Researcher: The target is a beta-D-galactosidase from Mycoplasmatota, possibly a single domain of it. Its sequence is: MIIDKIKNLHKYTKINPRLELVVKWLEENDWRKQPEGITPIKEKEVFFVNKLMSSLNRENFVFELHQKYIDIHFAGDNTEKFIHLAKDHLTSAQQEYSDQTDVGFYKGDILNFEDNIIKLKEDEFALFLADEAHGPRFDTNKDTVRKTIIKVLA

The starting design is a 73-residue minibinder: SALKELFSEFEKIFKEKGDDASEEMLKSLKKYKTKLNLEQLFDVYEQFYAKYGPTEDSKKLNELYLKARKEEQ

Folding the sequences together gives this model.
């Protein structure tokens, strides 16, 4: 997991060369102004997602795994928080990973839930590697979360 | 499942291209709106995009999703 200011994303392009496309795109485009749906950046290799999703609470919280794509999350106007958990602390699958959807949903063993809460700032990004657990959409105040994500083929 | 059924139906319509498939895809989307919420419908659209990329049909799926989203307002 990498959390940094959007202006610093260029420091991480050695992780995957396709991140250079993201840096260039962010210099030329306002991610806040992208329409709902999918906006292509480079074919199916790099694309921007703007979608409305259900928020999660402590009782129904699930972590996500992807294997084909890196996720880069932006905050927008959300009151959403992210829950950090290493993949090794995932427990029961609520939905096993599917190659078709590139996602699996898992419960996690969280001893101190509040100690794992991360608030992403408006000028920051959160980057999650392929096969890295991540827990977006925690929000006890709103039923929905506007997700803005760049998907990068790993 | 209804997600798998809708995705398979979109693939069938996509493989049968020649003329504009958007009307047929819209009918398919409306058929499944009673079985799936908008979040699940977006998941089908995202899966299609991840498999086939930015085709004319994925552009039309984007437009169809936005129309369905607007109709709920």
């Amino acid at each position: 997991m990498i959390i940094d200011k959007i202006k610093n994303l260029h420091k991480y392009t050695k992780i995957n060369p396709r991140l250079e496309l993201v840096v260039k795109w962010l210099e030329e485009n306002d991610w806040r102004k992208q329409p709902e749906g999918i906006t292509p950046i480079k074919e199916k290799e790099v694309f921007f997602v703007n979608k409305l999703m259900s928020s999660l609470n402590r009782e129904n919280f699930v972590f996500e795994l992807h294997q084909k794509y890196i996720d880069i999350h932006f905050a927008g106007d959300n009151t959403e928080k992210f829950i950090h958990l290493a993949k090794d602390h995932l427990t029961s699958a609520q939905q096993e990973y599917s190659d078709q959807t590139d996602v699996g949903f898992y419960k996690g063993d969280i001893l101190n839930f509040e100690d794992n809460i991360i608030k992403l700032k408006e000028d920051e990004f959160a980057l999650f590697l392929a096969d890295e657990a991540h827990g977006p959409r925690f929000d006890t105040n709103k039923d929905t979360v506007r997700k803005t994500i760049i998907k990068v083929l790993a | 499942s209804a997600l798998k059924e809708l995705f398979s139906e979109f693939e069938k319509i996509f493989k049968e291209k020649g003329d504009d498939a958007s009307e047929e895809m819209l009918k398919s989307l409306k058929k499944y709106k009673t079985k799936l919420n908008l979040e699940q419908l977006f998941d089908v659209y995202e899966q299609f995009y991840a498999k086939y990329g930015p085709t004319e049909d994925s552009k039309k799926l984007n437009e169809l999703y936005l129309k369905a989203r607007k109709e709920e307002q």

Where does it sit?

Modeller: Mainly its third and fourth helices lie against a patch of target strands and loops, where Ile38, Pro40, Phe47 and Val49 offer nonpolar surface among charged side chains. Every structure and outcome here is a model's prediction, not an experimental finding. Each mutant is built on and compared with the template, meaning the best design so far.

Researcher: The first mutant has leucine in place of Phe7, which grazes target Gln100, and lysine in place of Tyr49, which lies against target Ile38, Pro40, Glu43 and Phe47 and hydrogen-bonds to the Glu43 backbone. Is the interaction likely to be reinforced?

Modeller: No, likely badly undermined. No reliable bound arrangement emerges. Lysine probably cannot cover that largely nonpolar patch as a ring does, though the other swap may contribute.

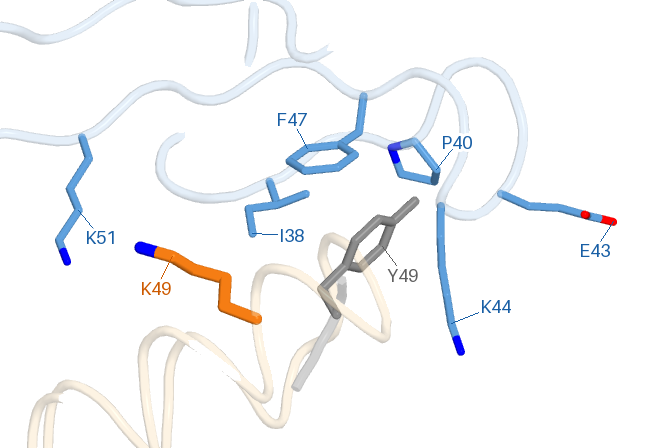
Lysine (orange) in place of Tyr49 (gray), with target residues in blue, including Ile38, Pro40, Glu43 and Phe47. In every panel, a dashed line is a polar contact in that particular model; the description keeps to bonds found in a majority of the models.

Researcher: Binder Glu46, on helix 3, touches target Ile38 and forms a salt bridge with target Lys51, while binder Pro54, in a loop, rests on target Pro40 and Glu43. How does arginine in place of Glu46, with glycine in place of Pro54, fare?

Modeller: It is predicted to fare far worse. The binder docks differently, with Arg46 meeting target Ile2, Ile3, Asp4 and Tyr12, and Gly54 making no lasting contact. Reversing the charge beside target Lys51 plausibly turns attraction into repulsion.

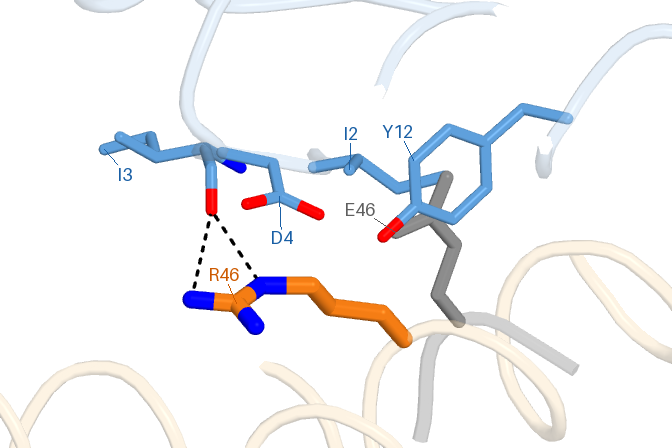
Arginine in place of Glu46 near target Ile2, Ile3, Asp4 and Tyr12, with the old binder overlaid on the new pose.

Researcher: Take tyrosine in place of Phe7, near target Gln100, and methionine in place of Asn62, which skims target Glu36, Gly37 and Ile38 from helix 4. A gain or a loss?

Modeller: Seemingly a wash in the predictions, so neither is kept. Tyr7 settles against target Gln100 and Met62 against target Gly37, but these contacts apparently add little.

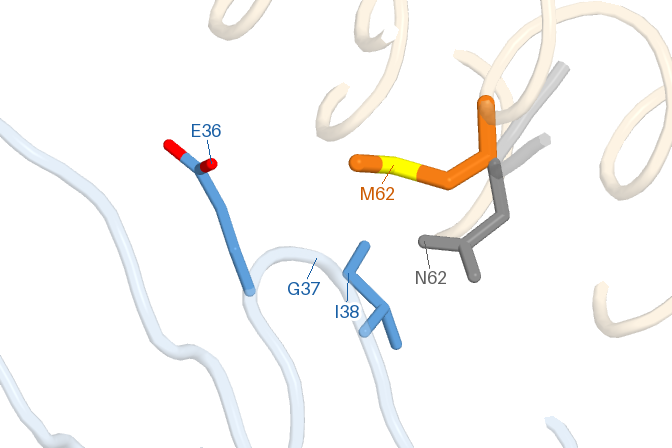
Methionine in place of Asn62, beside target Glu36, Gly37 and Ile38.

Researcher: In the binder's loop, Gly53 brushes target Lys44 and Pro54 meets target Pro40 and Glu43. Is tyrosine in place of Gly53, with arginine in place of Pro54, an upgrade or a downgrade?

Modeller: A large predicted downgrade. Tyr53 reaches all three target residues, but Arg54 holds none, and binder Lys51 loses its backbone hydrogen bond to target Lys44. Glycine and proline may give this loop a shape it needs.

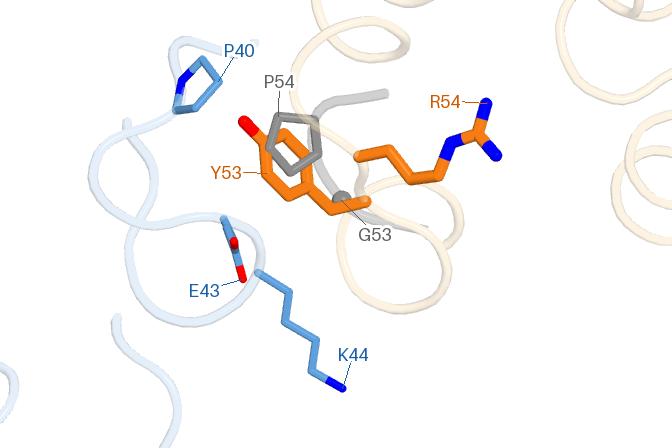
Tyrosine in place of Gly53 and arginine in place of Pro54, with target Pro40, Glu43 and Lys44.

Researcher: What about tyrosine in place of both Glu46, the partner of target Lys51, and Pro54, against target Pro40 and Glu43? Is binding better or worse?

Modeller: Worse, as modelled. Tyr46 contacts target Ile38, Phe47 and Lys151, and Tyr54 keeps only target Pro40. The added packing probably fails to repay the lost salt bridge.

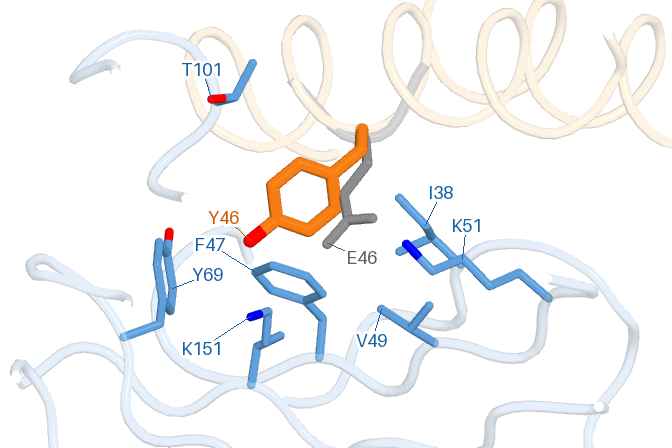
Tyrosine in place of Glu46, with target Ile38, Phe47, Lys51 and Lys151.

Researcher: Next comes aspartate in place of Ser8, off the interface on helix 1, and glutamine in place of Asn62, lightly touching target Glu36, Gly37 and Ile38. Is the interaction likely to be reinforced?

Modeller: Yes, it is predicted to be reinforced, and this mutant becomes the template. Asp8 has no lasting contact and Gln62 only skims the same three residues, so the contacts don't explain the gain.

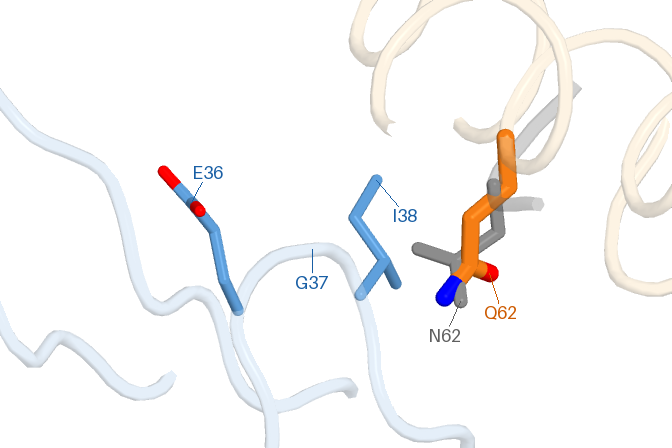
Glutamine in place of Asn62, beside target Glu36, Gly37 and Ile38.

Researcher: On helix 3, Glu39 lies against target Met53 and Ser54, hydrogen-bonding to the serine, and Phe42 covers target Gly37, Val49 and Lys51. How does aspartate in place of Glu39, with leucine in place of Phe42, fare?

Modeller: Far worse, by prediction. Asp39 merely grazes target Leu52, and Leu42 keeps only target Lys51. Both smaller side chains seem to fall short, and either could be responsible.

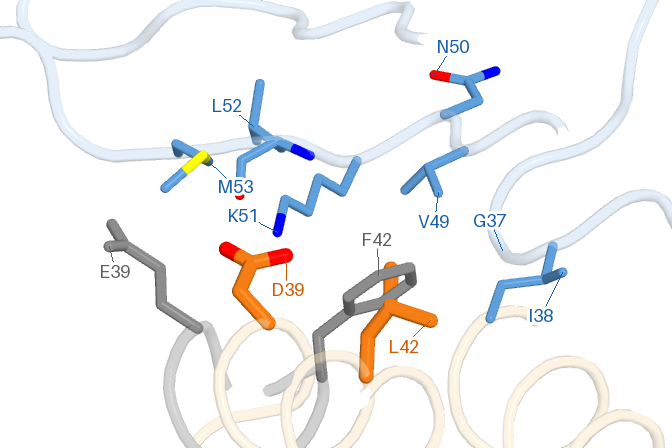
Leucine in place of Phe42 and aspartate in place of Glu39, with target Gly37, Val49, Lys51, Leu52 and Met53.

Researcher: Consider lysine in place of Gln40, which has no regular target partner, and leucine in place of Arg69, which forms a salt bridge from helix 4 to target Glu36 but sits near positive target Arg146. A gain or a loss?

Modeller: Seemingly a loss in computed binding. Lys40 stays unengaged and Leu69 hardly reaches target Glu36, although Gln62 gains a hydrogen bond to the target's Ile38 backbone. Giving up both the bridge and the packing on Glu36 may be the cost.

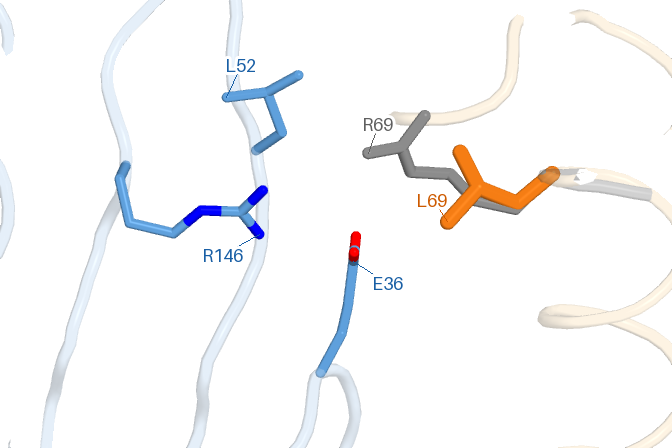
Leucine in place of Arg69, with target Glu36, Leu52 and Arg146.

Researcher: Now phenylalanine in place of Tyr49, which covers the target's Ile38 patch and bonds to its Glu43 backbone, and tyrosine in place of Leu66, against target Glu36. An upgrade or a downgrade?

Modeller: A predicted downgrade. Both rings keep the old packing partners, but Phe49 cannot make the hydrogen bond, and binder Tyr65 loses one to target Glu36. New contacts from binder Asp43 and Gln62 don't compensate. The missing hydroxyl may matter, though it isn't tested alone.

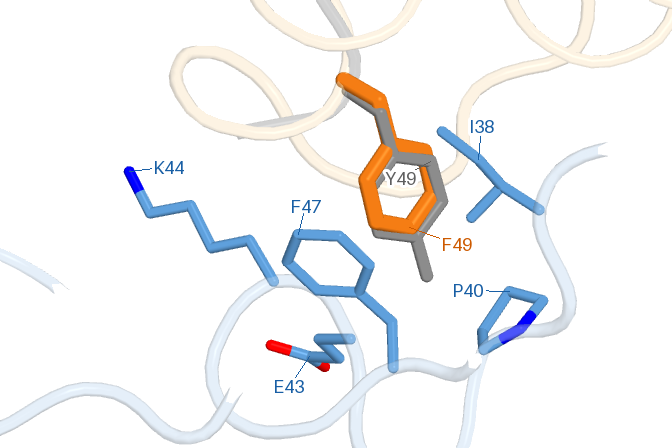
Phenylalanine in place of Tyr49, with target Ile38, Pro40, Glu43 and Phe47.

Researcher: Does leucine in place of Phe14, off the interface on helix 1, with valine in place of Arg69, paired with target Glu36 near Arg146, leave binding better or worse?

Modeller: Far better, as predicted, making this the template. Val69 rests on target Glu36 with neither the salt bridge nor the like-charge encounter. Binder Glu24, Phe42 and Gln62 gain packing on target Gln100, Ile38 and Gly37 respectively, while binder Tyr45 and Pro54 lose some. Shedding the charge while staying against Glu36, which Leu69 hardly did, may help, but Leu14 could also be resettling the helices.

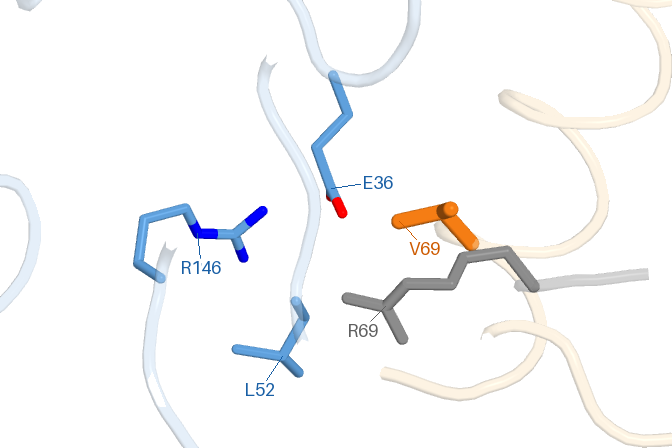
Valine in place of Arg69, with target Glu36, Leu52 and Arg146.

Researcher: Is the interaction likely to be reinforced by lysine in place of Glu16, on helix 1, and proline in place of Leu36, in a loop? Neither original residue consistently touches the target.

Modeller: No, it is expected to stay as is, and the template stands. The replacements don't engage the target either, which probably explains it.

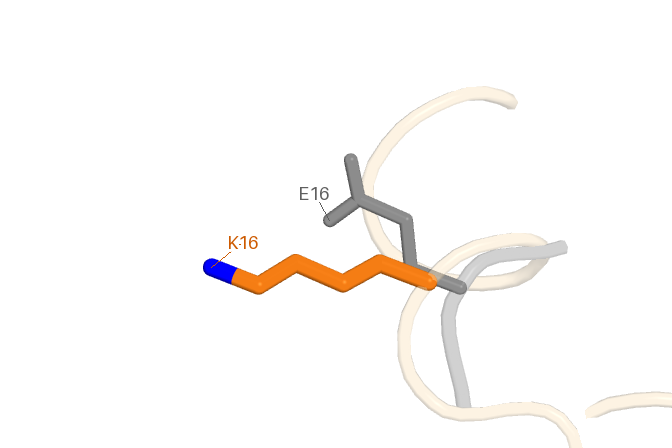
Lysine in place of Glu16, with no target residue close enough to draw.

Researcher: How does the binder fare with alanine in place of Ser22, off the interface on helix 2, and methionine in place of Phe42, now covering target Gly37, Ile38, Val49 and Lys51?

Modeller: It fares far worse in the predictions. Met42 loses target Val49, and binder Glu24 leaves target Gln100, despite added packing elsewhere. Leu42 also lost Val49, suggesting that a broad ring suits this spot, though both came with another swap.

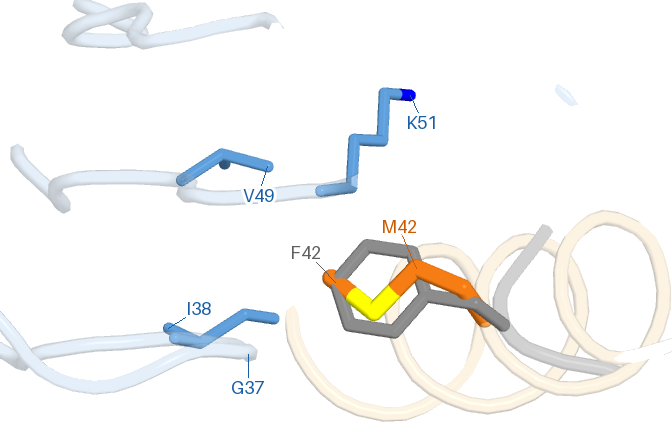
Methionine in place of Phe42, with target Gly37, Ile38, Val49 and Lys51.

Researcher: Take isoleucine in place of Ala21, which brushes target Gln100, and glutamine in place of Glu39, hydrogen-bonded to target Ser54. A gain or a loss?

Modeller: Seemingly neither, as computed, so they are not kept. Ile21 has no lasting contact, Gln39 only skims target Leu52, Met53 and Ser54, and binder Pro54 regains target Pro40. The Ser54 hydrogen bonds therefore look dispensable.

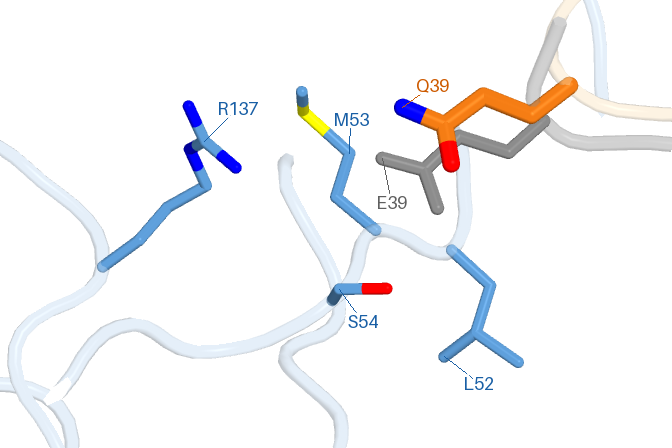
Glutamine in place of Glu39, with target Leu52, Met53, Ser54 and Arg137.

Researcher: What of tryptophan in place of Tyr49, on target Ile38, Pro40, Glu43 and Phe47, and histidine in place of Val69, on target Glu36? An upgrade or a downgrade?

Modeller: A modelled downgrade. His69 adds a hydrogen bond to target Glu36, but Trp49 loses both packing and hydrogen bond with target Glu43. That again hints that a ring alone cannot replace tyrosine.

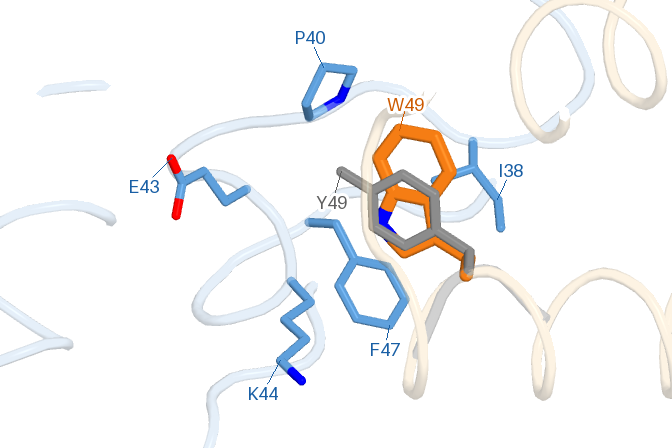
Tryptophan in place of Tyr49, with target Ile38, Pro40, Glu43 and Phe47.

Researcher: Binder Glu46 pairs with target Lys51, and binder Gln62 now lies on target Gly37, bonding to the backbone on either side. Is binding better or worse with aspartate in place of Glu46 and leucine in place of Gln62?

Modeller: Predicted binding is far worse, with no dependable placement of the binder. Aspartate may be too short for the salt bridge, and leucine's side chain cannot form hydrogen bonds.

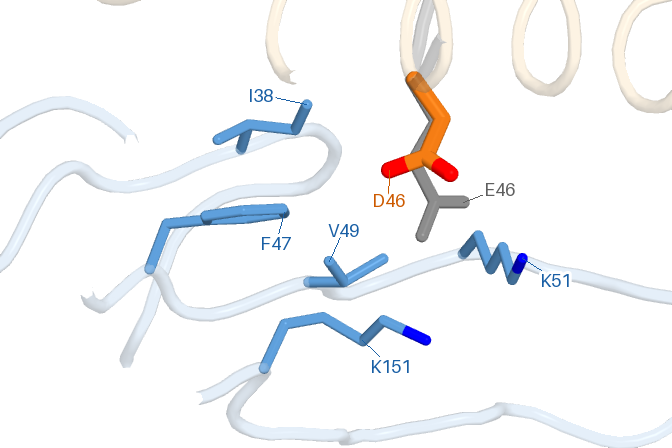
Aspartate in place of Glu46, overlaid on the template's pose, with target Ile38, Phe47, Val49 and Lys51.

Researcher: Is the interaction likely to be reinforced by serine in place of Met25, which grazes target Gln100, and tyrosine in place of Glu39, against target Met53 and Ser54?

Modeller: No, it is predicted to be severely undermined. Ser25 makes no regular contact, and Tyr39 turns to target Leu52 and Thr144. Since glutamine was tolerated at 39, the ring's bulk or the loss of methionine from helix 2 seems a likelier cause than lost hydrogen bonds.

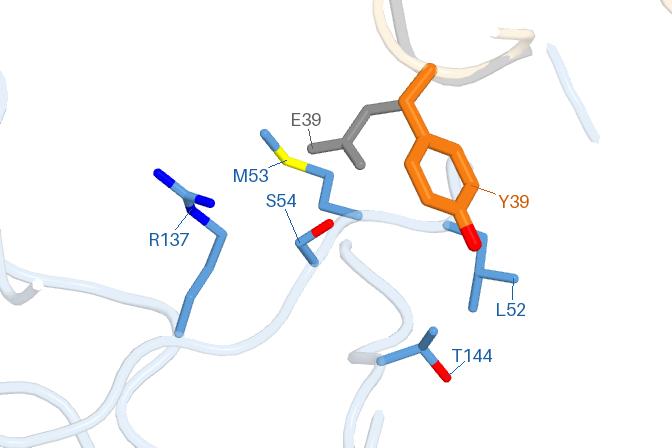
Tyrosine in place of Glu39, with target Leu52, Met53, Ser54 and Thr144.

Researcher: Binder Asp43 now forms a salt bridge with target Lys51, and binder Leu66 touches target Glu36. How does glutamate in place of Asp43, with arginine in place of Leu66, fare?

Modeller: About equally, by prediction, so the template stays. Arg66 meets target Pro35 and bonds to the backbone of target Glu36 and Ile38, but the salt bridge goes, as does binder Gln62's bond to Glu36. Gains and losses may cancel.

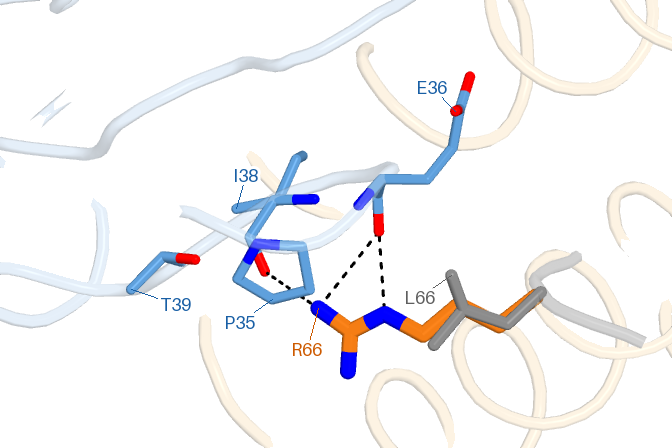
Arginine in place of Leu66, with target Pro35, Glu36 and Ile38.

Researcher: Consider phenylalanine in place of Tyr45 and tryptophan in place of Glu46. Both originals touch target Ile38, and Glu46 pairs with target Lys51. A gain or a loss?

Modeller: Seemingly a large loss in predicted binding. Phe45 keeps its contact, but Trp46 shifts to target Phe47, Thr101 and Asp102. Losing the glutamate's fit and salt bridge is the likelier cause.

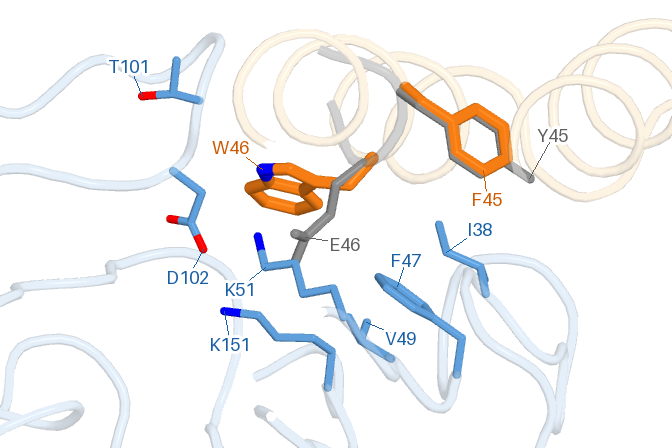
Tryptophan in place of Glu46 and phenylalanine in place of Tyr45, with target Ile38, Phe47, Lys51, Thr101 and Asp102.

Researcher: Which design comes out best overall?

Modeller: The one carrying aspartate in place of Ser8, leucine in place of Phe14, glutamine in place of Asn62 and valine in place of Arg69. It is predicted to bind far better than the start, with a confidently modelled interface: SALKELFDEFEKILKEKGDDASEEMLKSLKKYKTKLNLEQLFDVYEQFYAKYGPTEDSKKLQELYLKAVKEEQ

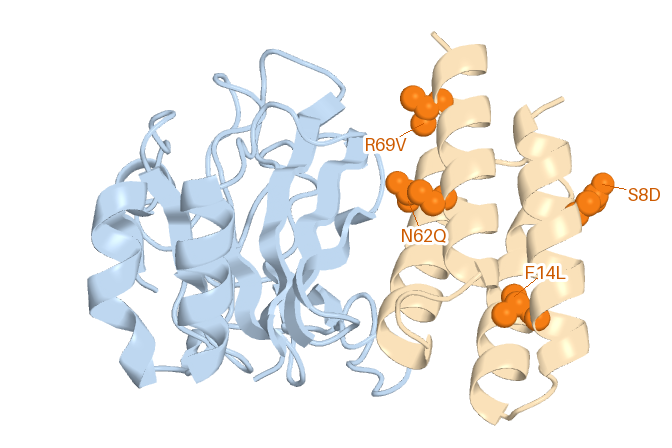
The final complex, with the target pale blue, the binder pale orange and the changed side chains as orange spheres.

Researcher: What does this target want from a binder?

Modeller: The predictions favor an interface carried by helix 3: phenylalanine at 42 over target Val49, glutamate at 46 reaching target Lys51, and tyrosine at 49 covering the nonpolar patch while bonding to the target's Glu43 backbone. On helix 4, they favor glutamine at 62 along the target's backbone and compact valine at 69 against target Glu36. The binder appears to tolerate glutamine at 39, glutamate at 43 and arginine at 66.

They disfavor nonaromatic replacements at 42, shorter, aromatic or positive side chains at 46, losing the tyrosine at 49, aspartate or tyrosine at 39, and disturbing the glycine and proline at 53 and 54. Because every mutant carries two swaps, each single-position preference remains an inference.